# Editing an antibody against a putative sterol carrier protein

The target is a putative sterol carrier protein from Sphingomonadales.

Target sequence: MNLAGGQSGTDSITMGKIMASATQPTTPAELMRELDTALRNDPSRSEGITSVFAFDVAGDAGGKWWIEAKDGTGAAQEGQHPNPDVVIYVDDEILVRLGTHDLDGGEAYVSGLITLEGDNSKAMLLAQIFGD

Starting antibody Fv, numbered sequentially along each chain: VH: EVKLQESGGGLVQPGGSLKLSCATSGFTFSSKYMYWVRQTPEKRLEWVAYINNDGSVTYYPDTVKGRFTISRDNAKNTLYLQMSRLKSEDTAMYYCARRGGVKGMDYWGQGTTVTVSS VL: DIVLTQSPSSLSASLGDTITITCHASQNISKYLSWYQQKPGNIPKLLIYKASTLHTGVPSRFSGSGSGTGFTLTISSLQPEDIATYYCQQGYRKPSTFGGGTKLEIK

Modelled complex:
Amino acid sequence: MNLAGGQSGTDSITMGKIMASATQPTTPAELMRELDTALRNDPSRSEGITSVFAFDVAGDAGGKWWIEAKDGTGAAQEGQHPNPDVVIYVDDEILVRLGTHDLDGGEAYVSGLITLEGDNSKAMLLAQIFGD
Amino acid sequence: EVKLQESGGGLVQPGGSLKLSCATSGFTFSSKYMYWVRQTPEKRLEWVAYINNDGSVTYYPDTVKGRFTISRDNAKNTLYLQMSRLKSEDTAMYYCARRGGVKGMDYWGQGTTVTVSS
Amino acid sequence: DIVLTQSPSSLSASLGDTITITCHASQNISKYLSWYQQKPGNIPKLLIYKASTLHTGVPSRFSGSGSGTGFTLTISSLQPEDIATYYCQQGYRKPSTFGGGTKLEIK
């Protein structure tokens, strides 16, 4: 939730997440590598989800990635997937904040920081995939 | 209704300073990323400052870097642009604009004119 | 910086015509291109984003296309209220940049 805490605003959400800043992703590439590992090792992230989510990411650390969830397993890889169910358009910094839970996905969508193309109903499933 | 209203423009001599304000209403300002954009007398549009929702990230093109500072007060729903060491080429209409993500700039204010002239 | 080159810089057309304005990006910007309309004396107004998606309230006679480096704005069945300057803008890389504008007049 917060990086600064209530003592200087609001302090960190958890000490582990803040103190692990060297392991916290700071780029989309780092985020997606972490997510790839998490999808392979934590079935709850993709339970009940069989969908492909493509990310078209703007910014100097941008590029293209996809997440494929296969109901208990999945992958997150760099590149263009041939058959995405939904394409997410987002800046590199916004994507990182979504993945580190510093920005709520619903708020980002309502405020226009992300936009969608394709099956928009699938986008709600990203919260589970990101471990929200 | 989304509203953006700039103020603080005026006539200033080269080398001078000016602070622009943008009062906002009709949306959750603290969740939005914001821009300052200027339109020159030749009608060119130029992006001059960017700020994220909590002010922790700002960005400027080289033409104004080190001279302009964007800031925000989320408690007052107000965006600011502090301009220093103004040059004649800074003469323009200055707009605040809301970032729409891939939409670019989905809402614009009415603008405030800055004229830098001796 | 990514340079956006609009063509033509000005255009004169008749009511009812269909016209096309182009915007060329010096680098690949995917679909991160927006089009704005600025009528005389008014502020810029978003028309199209994500290259081809109409903003809310924009008439269907406006359309956009393109991806990568080449983009097109098409206005069909020109109306008197379409007198304006049209700008493209990329949001792919910082700094965000605009095209030089295309002034549309109706003769």
């Amino acid at each position: 939730m917060n990086l600064a805490g209530g003592q200087s605003g609001t302090d960190s959400i958890t000490m582990g997440k803040i103190m692990a800043s060297a392991t916290q992703p700071t780029t989309p590439a780092e985020l997606m590598r972490e997510l790839d590992t998490a999808l392979r090792n934590d079935p709850s992230r993709s339970e009940g989800i069989t969908s492909v989510f493509a990310f078209d990411v703007a910014g100097d650390a941008g590029g293209k990635w996809w997440i494929e969830a296969k109901d208990g397993t999945g992958a997150a890889q760099e590149g263009q997937h041939p058959n995405p169910d939904v394409v997410i358009y987002v800046d590199d910094e916004i994507l990182v904040r979504l993945g580190t839970h510093d920005l709520d996905g619903g708020e980002a969508y309502v405020s226009g920081l992300i936009t969608l193309e394709g099956d928009n109903s699938k986008a709600m499933l990203l919260a589970q995939i990101f471990g929200d | 209704e989304v509203k953006l209203q700039e103020s603080g423009g005026g006539l200033v001599q080269p080398g001078g300073s000016l602070k622009l304000s943008c009062a906002t209403s009709g949306f959750t300002f603290s969740s939005k990323y914001m821009y300052w954009v200027r339109q020159t007398p030749e009608k060119r549009l130029e992006w001059v400052a960017y700020i994220n929702n909590d002010g922790s990230v700002t960005y400027y093109p080289d033409t104004v870097k080190g001279r302009f500072t964007i800031s925000r007060d989320n408690a007052k729903n107000t965006l600011y642009l502090q301009m220093s060491r103004l040059k004649s080429e800074d003469t323009a209409m200055y707009y605040c604009a809301r970032r729409g993500g891939v939409k670019g700039m989905d809402y614009w204010g009415q603008g405030t004119t800055v004229t830098v002239s001796s | 910086d990514i340079v956006l080159t609009q063509s033509p810089s000005s255009l004169s057309a008749s009511l009812g015509d269909t016209i096309t304005i182009t915007c060329h990006a010096s680098q690949n910007i995917s679909k991160y291109l927006s089009w704005y309309q600025q009528k005389p004396g008014n502020i810029p107004k978003l028309l199209i984003y994500k290259a081809s998606t109409l903003h809310t309230g924009v008439p269907s006679r406006f359309s956009g296309s393109g991806s990568g480096t080449g983009f097109t704005l098409t206005i069909s069945s020109l109306q008197p209220e379409d007198i304006a300057t049209y700008y493209c803008q990329q949001g792919y890389r910082k700094p965000s940049t605009f095209g030089g504008g295309t002034k549309l007049e109706i003769k």

All structures and binding changes described here are computed predictions, not experimental observations.

## Step 1: heavy D54Y and light K31E

Changing D to Y at heavy position 54 and K to E at light position 31 is expected to hurt binding severely. In the starting design, heavy D54 in CDR-H2 forms a salt bridge with target R97, while light K31 in CDR-L1 pairs with target E117 and lies against Y89.

The variant cannot be placed reliably on the target. The edits remove one complementary charge and reverse another, which plausibly explains the loss, though their shares cannot be separated. The starting design remains the running best.

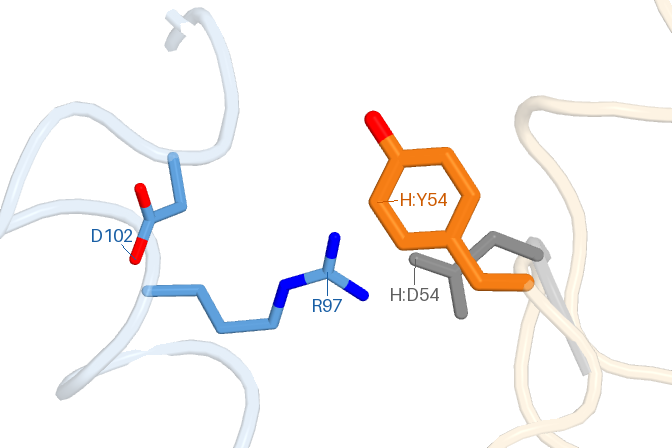
Heavy D54Y is laid onto the earlier pose near target R97 and D102, with the old side chain gray, the new one orange and target residues blue. Throughout, dashed lines are the polar contacts of just the one model drawn; only those that persist from model to model count as bonds in the text.

## Step 2: heavy K32Y

The edit from K to Y at heavy position 32, in CDR-H1, is predicted to boost binding. The lysine rests on target S111 and hydrogen bonds to its backbone, whereas the tyrosine only grazes it.

Next door, heavy Y33 gains packing on target E93 but loses it on L113, and heavy Y33 and N53 both lose their hydrogen bonds to target R97. These contacts do not account for the improvement. Heavy Y32 is carried forward in the running best.

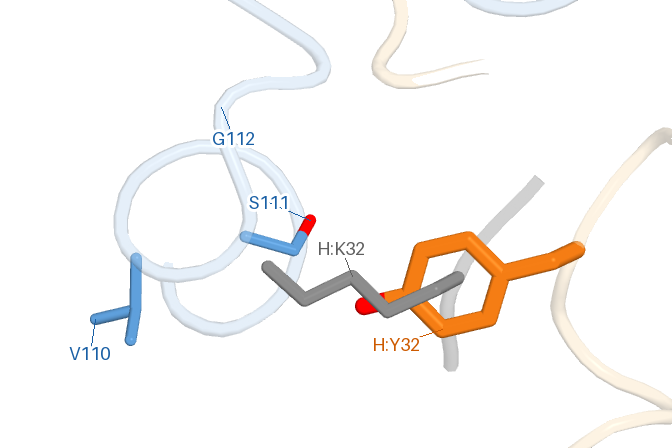
Heavy K32Y is shown with target V110, S111 and G112.

## Step 3: light S30T

With S to T at light position 30, the antibody is predicted to bind more weakly. Both side chains hydrogen bond to target D56, and threonine, with its extra methyl group, also packs against it.

Elsewhere, heavy R99 stops packing on target D91, although that is not a clear cause of the decline. An added local contact need not improve the whole complex. The running best keeps its serine.

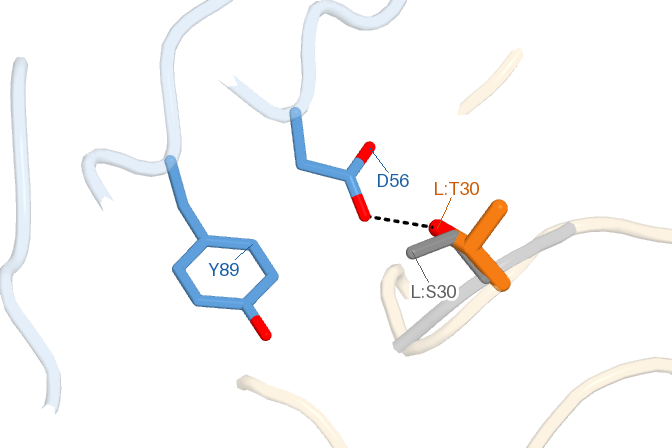
Light S30T is shown with target D56 and Y89.

## Step 4: light K94R

Going from K to R at light position 94, in CDR-L3, is expected to hurt. Lysine and arginine each form a salt bridge with target E93, so the contacts offer no explanation. The bulkier, flat charged group of arginine may fit this spot less well. Light K94 stays.

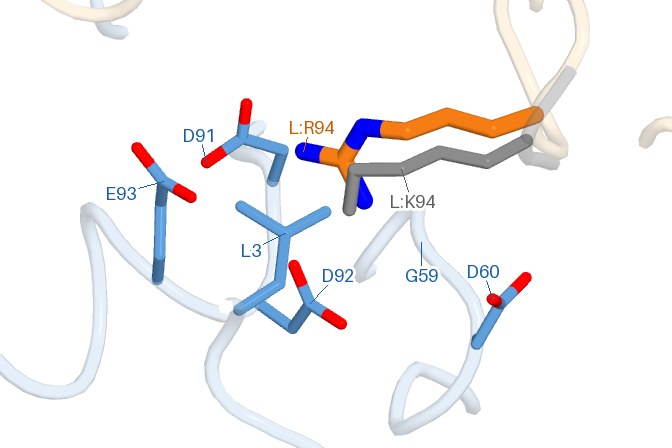
Light K94R is shown with target L3, G59, D60, D91, D92 and E93.

## Step 5: heavy G100Q and light Y92K

The variant with G to Q at heavy position 100 and Y to K at light position 92 is expected to be a much weaker binder. Heavy G100 in CDR-H3 only brushes target G112 and L113. Light Y92 packs on target A58 and shares a backbone hydrogen bond with G59.

No dependable binding arrangement emerges after the edits. Losing the aromatic ring against A58 is one possible cause, but the glutamine could also contribute. Neither edit is kept.

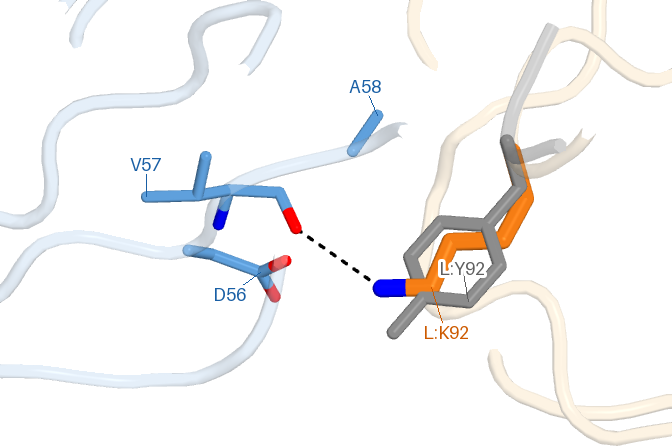
Light Y92K is shown with target D56, V57 and A58.

## Step 6: heavy G100L and light S30T

Together, G to L at heavy position 100 and S to T at light position 30 are predicted to boost binding greatly. Light T30 again keeps the hydrogen bond to target D56 and adds packing. Heavy L100, replacing a glycine that skims the target, makes no lasting contact with it.

The gains appear in CDR-H1: heavy S31 packs on target E107 and hydrogen bonds through its backbone to S111, and heavy Y33 hydrogen bonds to E93. Meanwhile, light K94 loses its salt bridge to target E93, heavy R99 its packing on D91, and light Y32 its packing on D56.

Since the threonine alone is unfavorable in step 3, the leucine appears to make the difference. It may act indirectly, by restricting a flexible loop and shifting how the heavy chain sits. Both edits enter the running best.

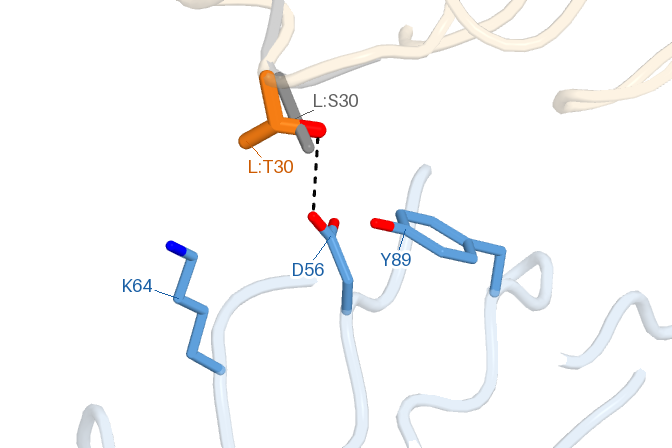
Light S30T is shown with target D56, K64 and Y89.

## Step 7: heavy R99L and light Y32W

Pairing R to L at heavy position 99 with Y to W at light position 32 is predicted to diminish binding sharply. Heavy R99 now only skims target S111 and G112, and the leucine is similarly marginal beside L113.

Light Y32 hydrogen bonds to the backbone of target D56 and V90 and packs on A58 and Y89. Tryptophan extends the packing to V90 but loses those bonds, a likely cost. Heavy S31 also loses its bond to target S111, and heavy Y33 its contacts with R97 and L113, while light K94 gains a salt bridge to D92. The running best is unchanged.

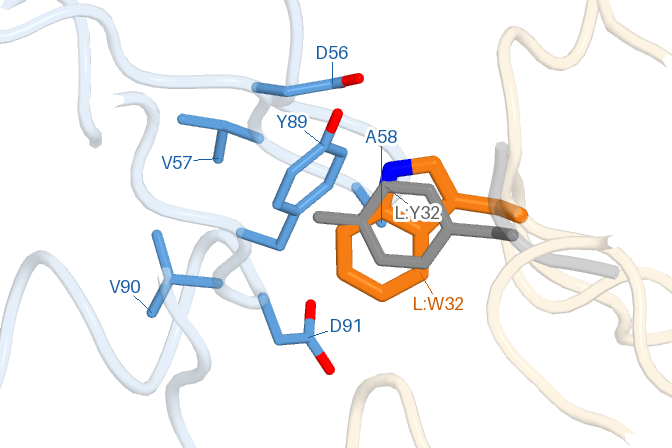
Light Y32W is shown with target D56, V57, A58, Y89, V90 and D91.

## Step 8: heavy V57I and heavy R99L

The antibody carrying V to I at heavy position 57 and R to L at heavy position 99 is predicted to bind far more weakly. Heavy V57 in CDR-H2 has only a glancing contact with target E93, and heavy R99 is also peripheral, yet the variant's placement becomes uncertain.

The old contacts do not explain this. Leucine at heavy 99 is shared with step 7, hinting that the arginine supports its loop or complements the acidic target, but it is not tested alone. Both edits are dropped.

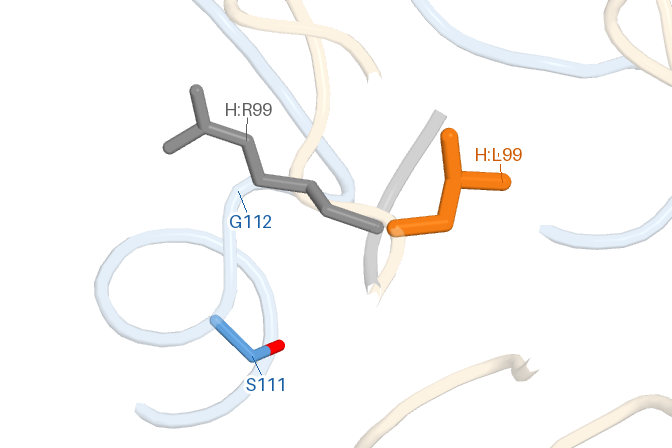
Heavy R99L is laid onto the earlier pose near target S111 and G112.

## Step 9: light Y32F and light K50T

The edits Y to F at light position 32 and K to T at light position 50 are expected to hurt considerably. Phenylalanine packs broadly on target D56, V57, A58, Y89 and V90, but has no hydroxyl to bond with their backbone. In CDR-L2, threonine keeps the lysine's contact with target Y89 and adds T115.

Farther off, heavy S31 and Y33 lose hydrogen bonds to target S111 and E93, respectively, and heavy D54 loses its salt bridge to R97. As in step 7, wider packing seems a poor exchange for polar anchoring, though the second edit clouds the attribution. The running best stands.

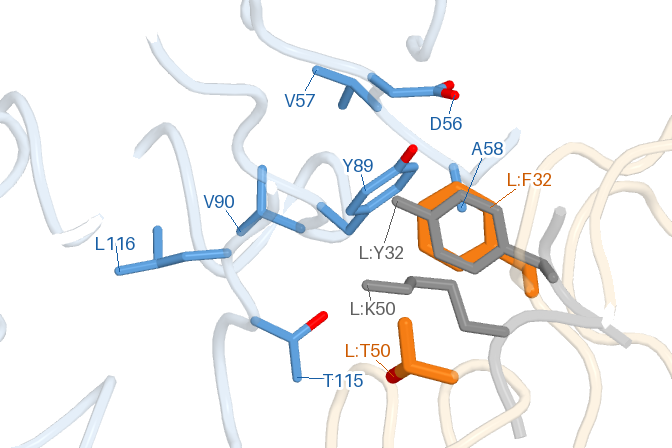
Light Y32F and K50T are shown with target D56, V57, A58, Y89, V90, T115 and L116.

## Step 10: light T30K

A single edit, T to K at light position 30, is expected to yield a far weaker binder. Threonine hydrogen bonds to and packs on target D56, while the lysine variant has no trustworthy modelled complex.

A positive charge might seem suited to an aspartate, but target K64 is also nearby. Repulsion or excess length could explain why the short hydroxyl side chains fare better. Light T30 is retained.

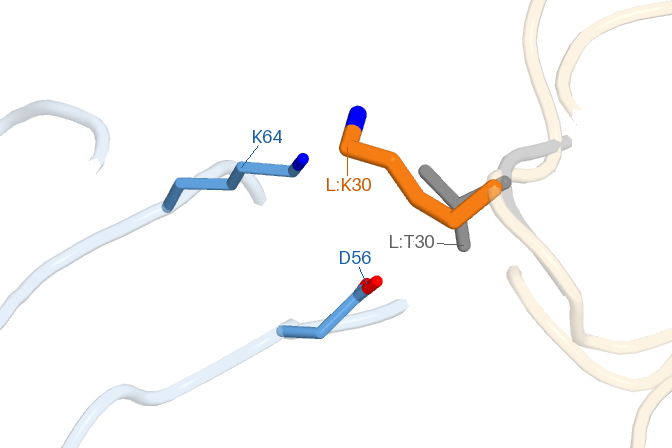
Light T30K is laid onto the earlier pose near target D56 and K64.

## Step 11: heavy K103F and light K31R

Combining K to F at heavy position 103 with K to R at light position 31 is predicted to diminish binding. Heavy K103 in CDR-H3 hardly reaches target T115, whereas phenylalanine packs on both T115 and Y89. Light R31 preserves the lysine's packing on target Y89 and salt bridge to E117.

Heavy V102 trades target T115 for V90 and D91, and light Y32 regains packing on D56. These mostly added contacts leave the decline unexplained. Neither edit is adopted.

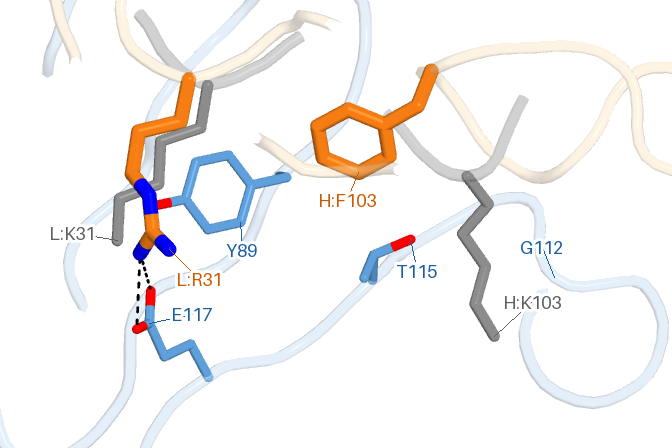
Light K31R and heavy K103F are shown with target Y89, G112, T115 and E117.

## Step 12: heavy K103H and light K94S

With K to H at heavy position 103 and K to S at light position 94, the design is predicted to bind much more weakly. The antibody sits differently on the target, with the histidine grazing D91 instead of T115.

In the running best, light K94 forms a salt bridge with target D91. Serine cannot supply that charge and rests against D60 instead. The lost pairing may contribute to the shift, though the histidine's part is unknown. Both lysines stay.

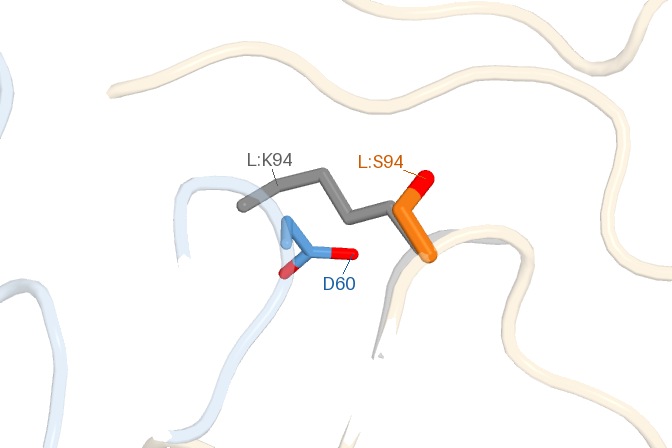
Light K94S is shown near target D60, with the old binder laid onto the new pose.

## Step 13: heavy Y32A and light R93G

Changing Y to A at heavy position 32 and R to G at light position 93 is expected to hurt badly. Heavy Y32 by now packs on target S111. Light R93 lies along target G59 and D60, hydrogen bonding to the backbone of G59 and forming a salt bridge with D60.

Neither small replacement keeps a stable contact. Heavy S31 and Y33 also lose their hydrogen bonds to target S111 and E93, although heavy Y50 gains packing on E93. Removing side chains from separate parts of the interface probably loosens the fit, and the running best is kept.

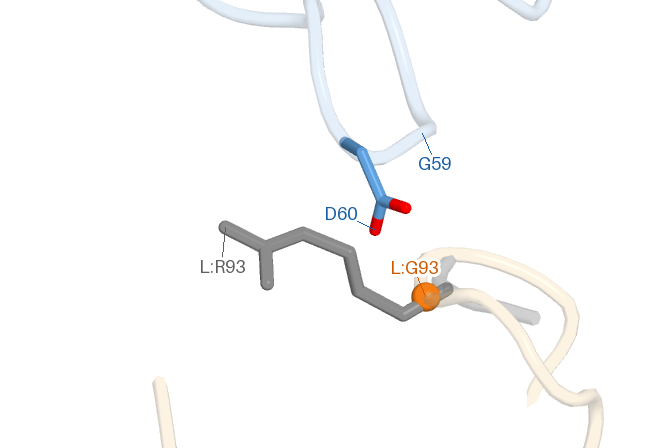
Light R93G is shown with target G59 and D60.

## Step 14: heavy Y33H and heavy R99E

The pair Y to H at heavy position 33 and R to E at heavy position 99 is predicted to diminish binding steeply. Heavy Y33 hydrogen bonds to target E93 and R97 and packs on E93, I94 and L113. Heavy R99 makes only faint contact.

The variant finds no convincing position on the target. Histidine may be too short to do the tyrosine's work, and glutamate adds negative charge facing an acidic surface. Either could be responsible, and both are discarded.

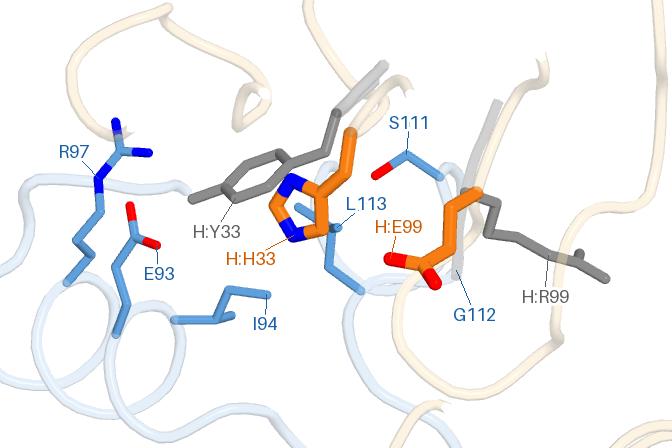
Heavy Y33H and R99E are laid onto the earlier pose near target E93, I94, R97, S111, G112 and L113.

## Step 15: heavy Y33G and light Y32W

The design with Y to G at heavy position 33 and Y to W at light position 32 is expected to be a much weaker binder. It adopts another orientation, in which heavy G33 scarcely meets target E93 and light W32 packs only on A58.

Both tyrosines combine hydrogen bonding with ring packing, so replacing them together probably deprives each chain of an anchor. The running best keeps both.

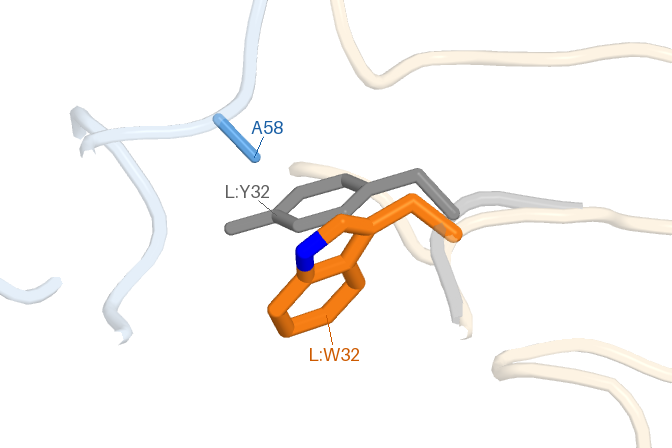
Light Y32W is shown near target A58, with the old binder laid onto the new pose.

## Step 16: heavy K103V

The edit from K to V at heavy position 103 is predicted to leave binding about the same. The lysine's faint contact with target T115 disappears, and valine makes no persistent contact of its own. Heavy V102 moves its packing from target T115 to V90, and light Y32 picks up D56.

The lysine's charge therefore seems dispensable here. With no gain, the running best is unchanged.

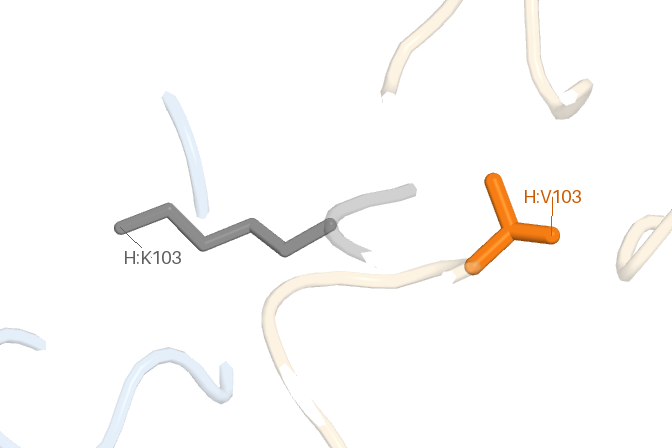
Heavy K103V is shown with the old binder laid onto the new pose and no target residue close enough to draw.

## The final design

The overall best is the design from step 6, carrying K to Y at heavy position 32, G to L at heavy position 100 and S to T at light position 30. It is predicted to bind far more tightly than the starting antibody, and its interface is modelled with confidence.

Final sequence: VH: EVKLQESGGGLVQPGGSLKLSCATSGFTFSSYYMYWVRQTPEKRLEWVAYINNDGSVTYYPDTVKGRFTISRDNAKNTLYLQMSRLKSEDTAMYYCARRLGVKGMDYWGQGTTVTVSS VL: DIVLTQSPSSLSASLGDTITITCHASQNITKYLSWYQQKPGNIPKLLIYKASTLHTGVPSRFSGSGSGTGFTLTISSLQPEDIATYYCQQGYRKPSTFGGGTKLEIK

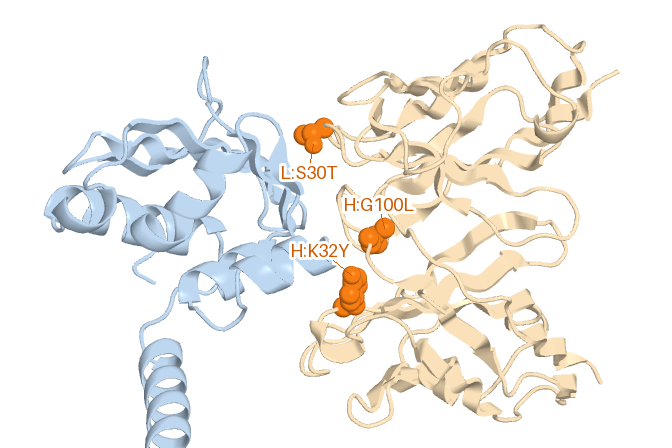
The final complex shows the target in pale blue, the binder in pale orange and the side chains that differ from the start as orange spheres.

## What this target wants from a binder

The predictions favor tyrosines that both pack and hydrogen bond: heavy Y33 against the target's helical E93, I94 and R97, and light Y32 against the strands bearing D56, A58, Y89 and V90. Light Y92 covers target A58, and heavy V102 supplies nonpolar contact with Y89 and T115.

Around these, the favored design matches charges. Light K31, R93 and K94 meet target E117, D60 and D91, respectively, while heavy D54 meets target R97, supported by heavy N53. Short hydroxyl side chains suit light 30 beside target D56 and heavy 31 beside E107. Tyrosine is preferred over lysine at heavy 32, and leucine over glycine at heavy 100, apparently for reasons beyond direct contact. Heavy 103 tolerates valine.

The predictions argue against lysine at light 30 and arginine at light 94. They also discourage removing the paired charges, replacing the anchoring tyrosines or changing heavy R99, although that evidence comes from combined edits. Extra packing alone is not a reliable sign of tighter predicted binding, especially when hydrogen bonds are lost to gain it.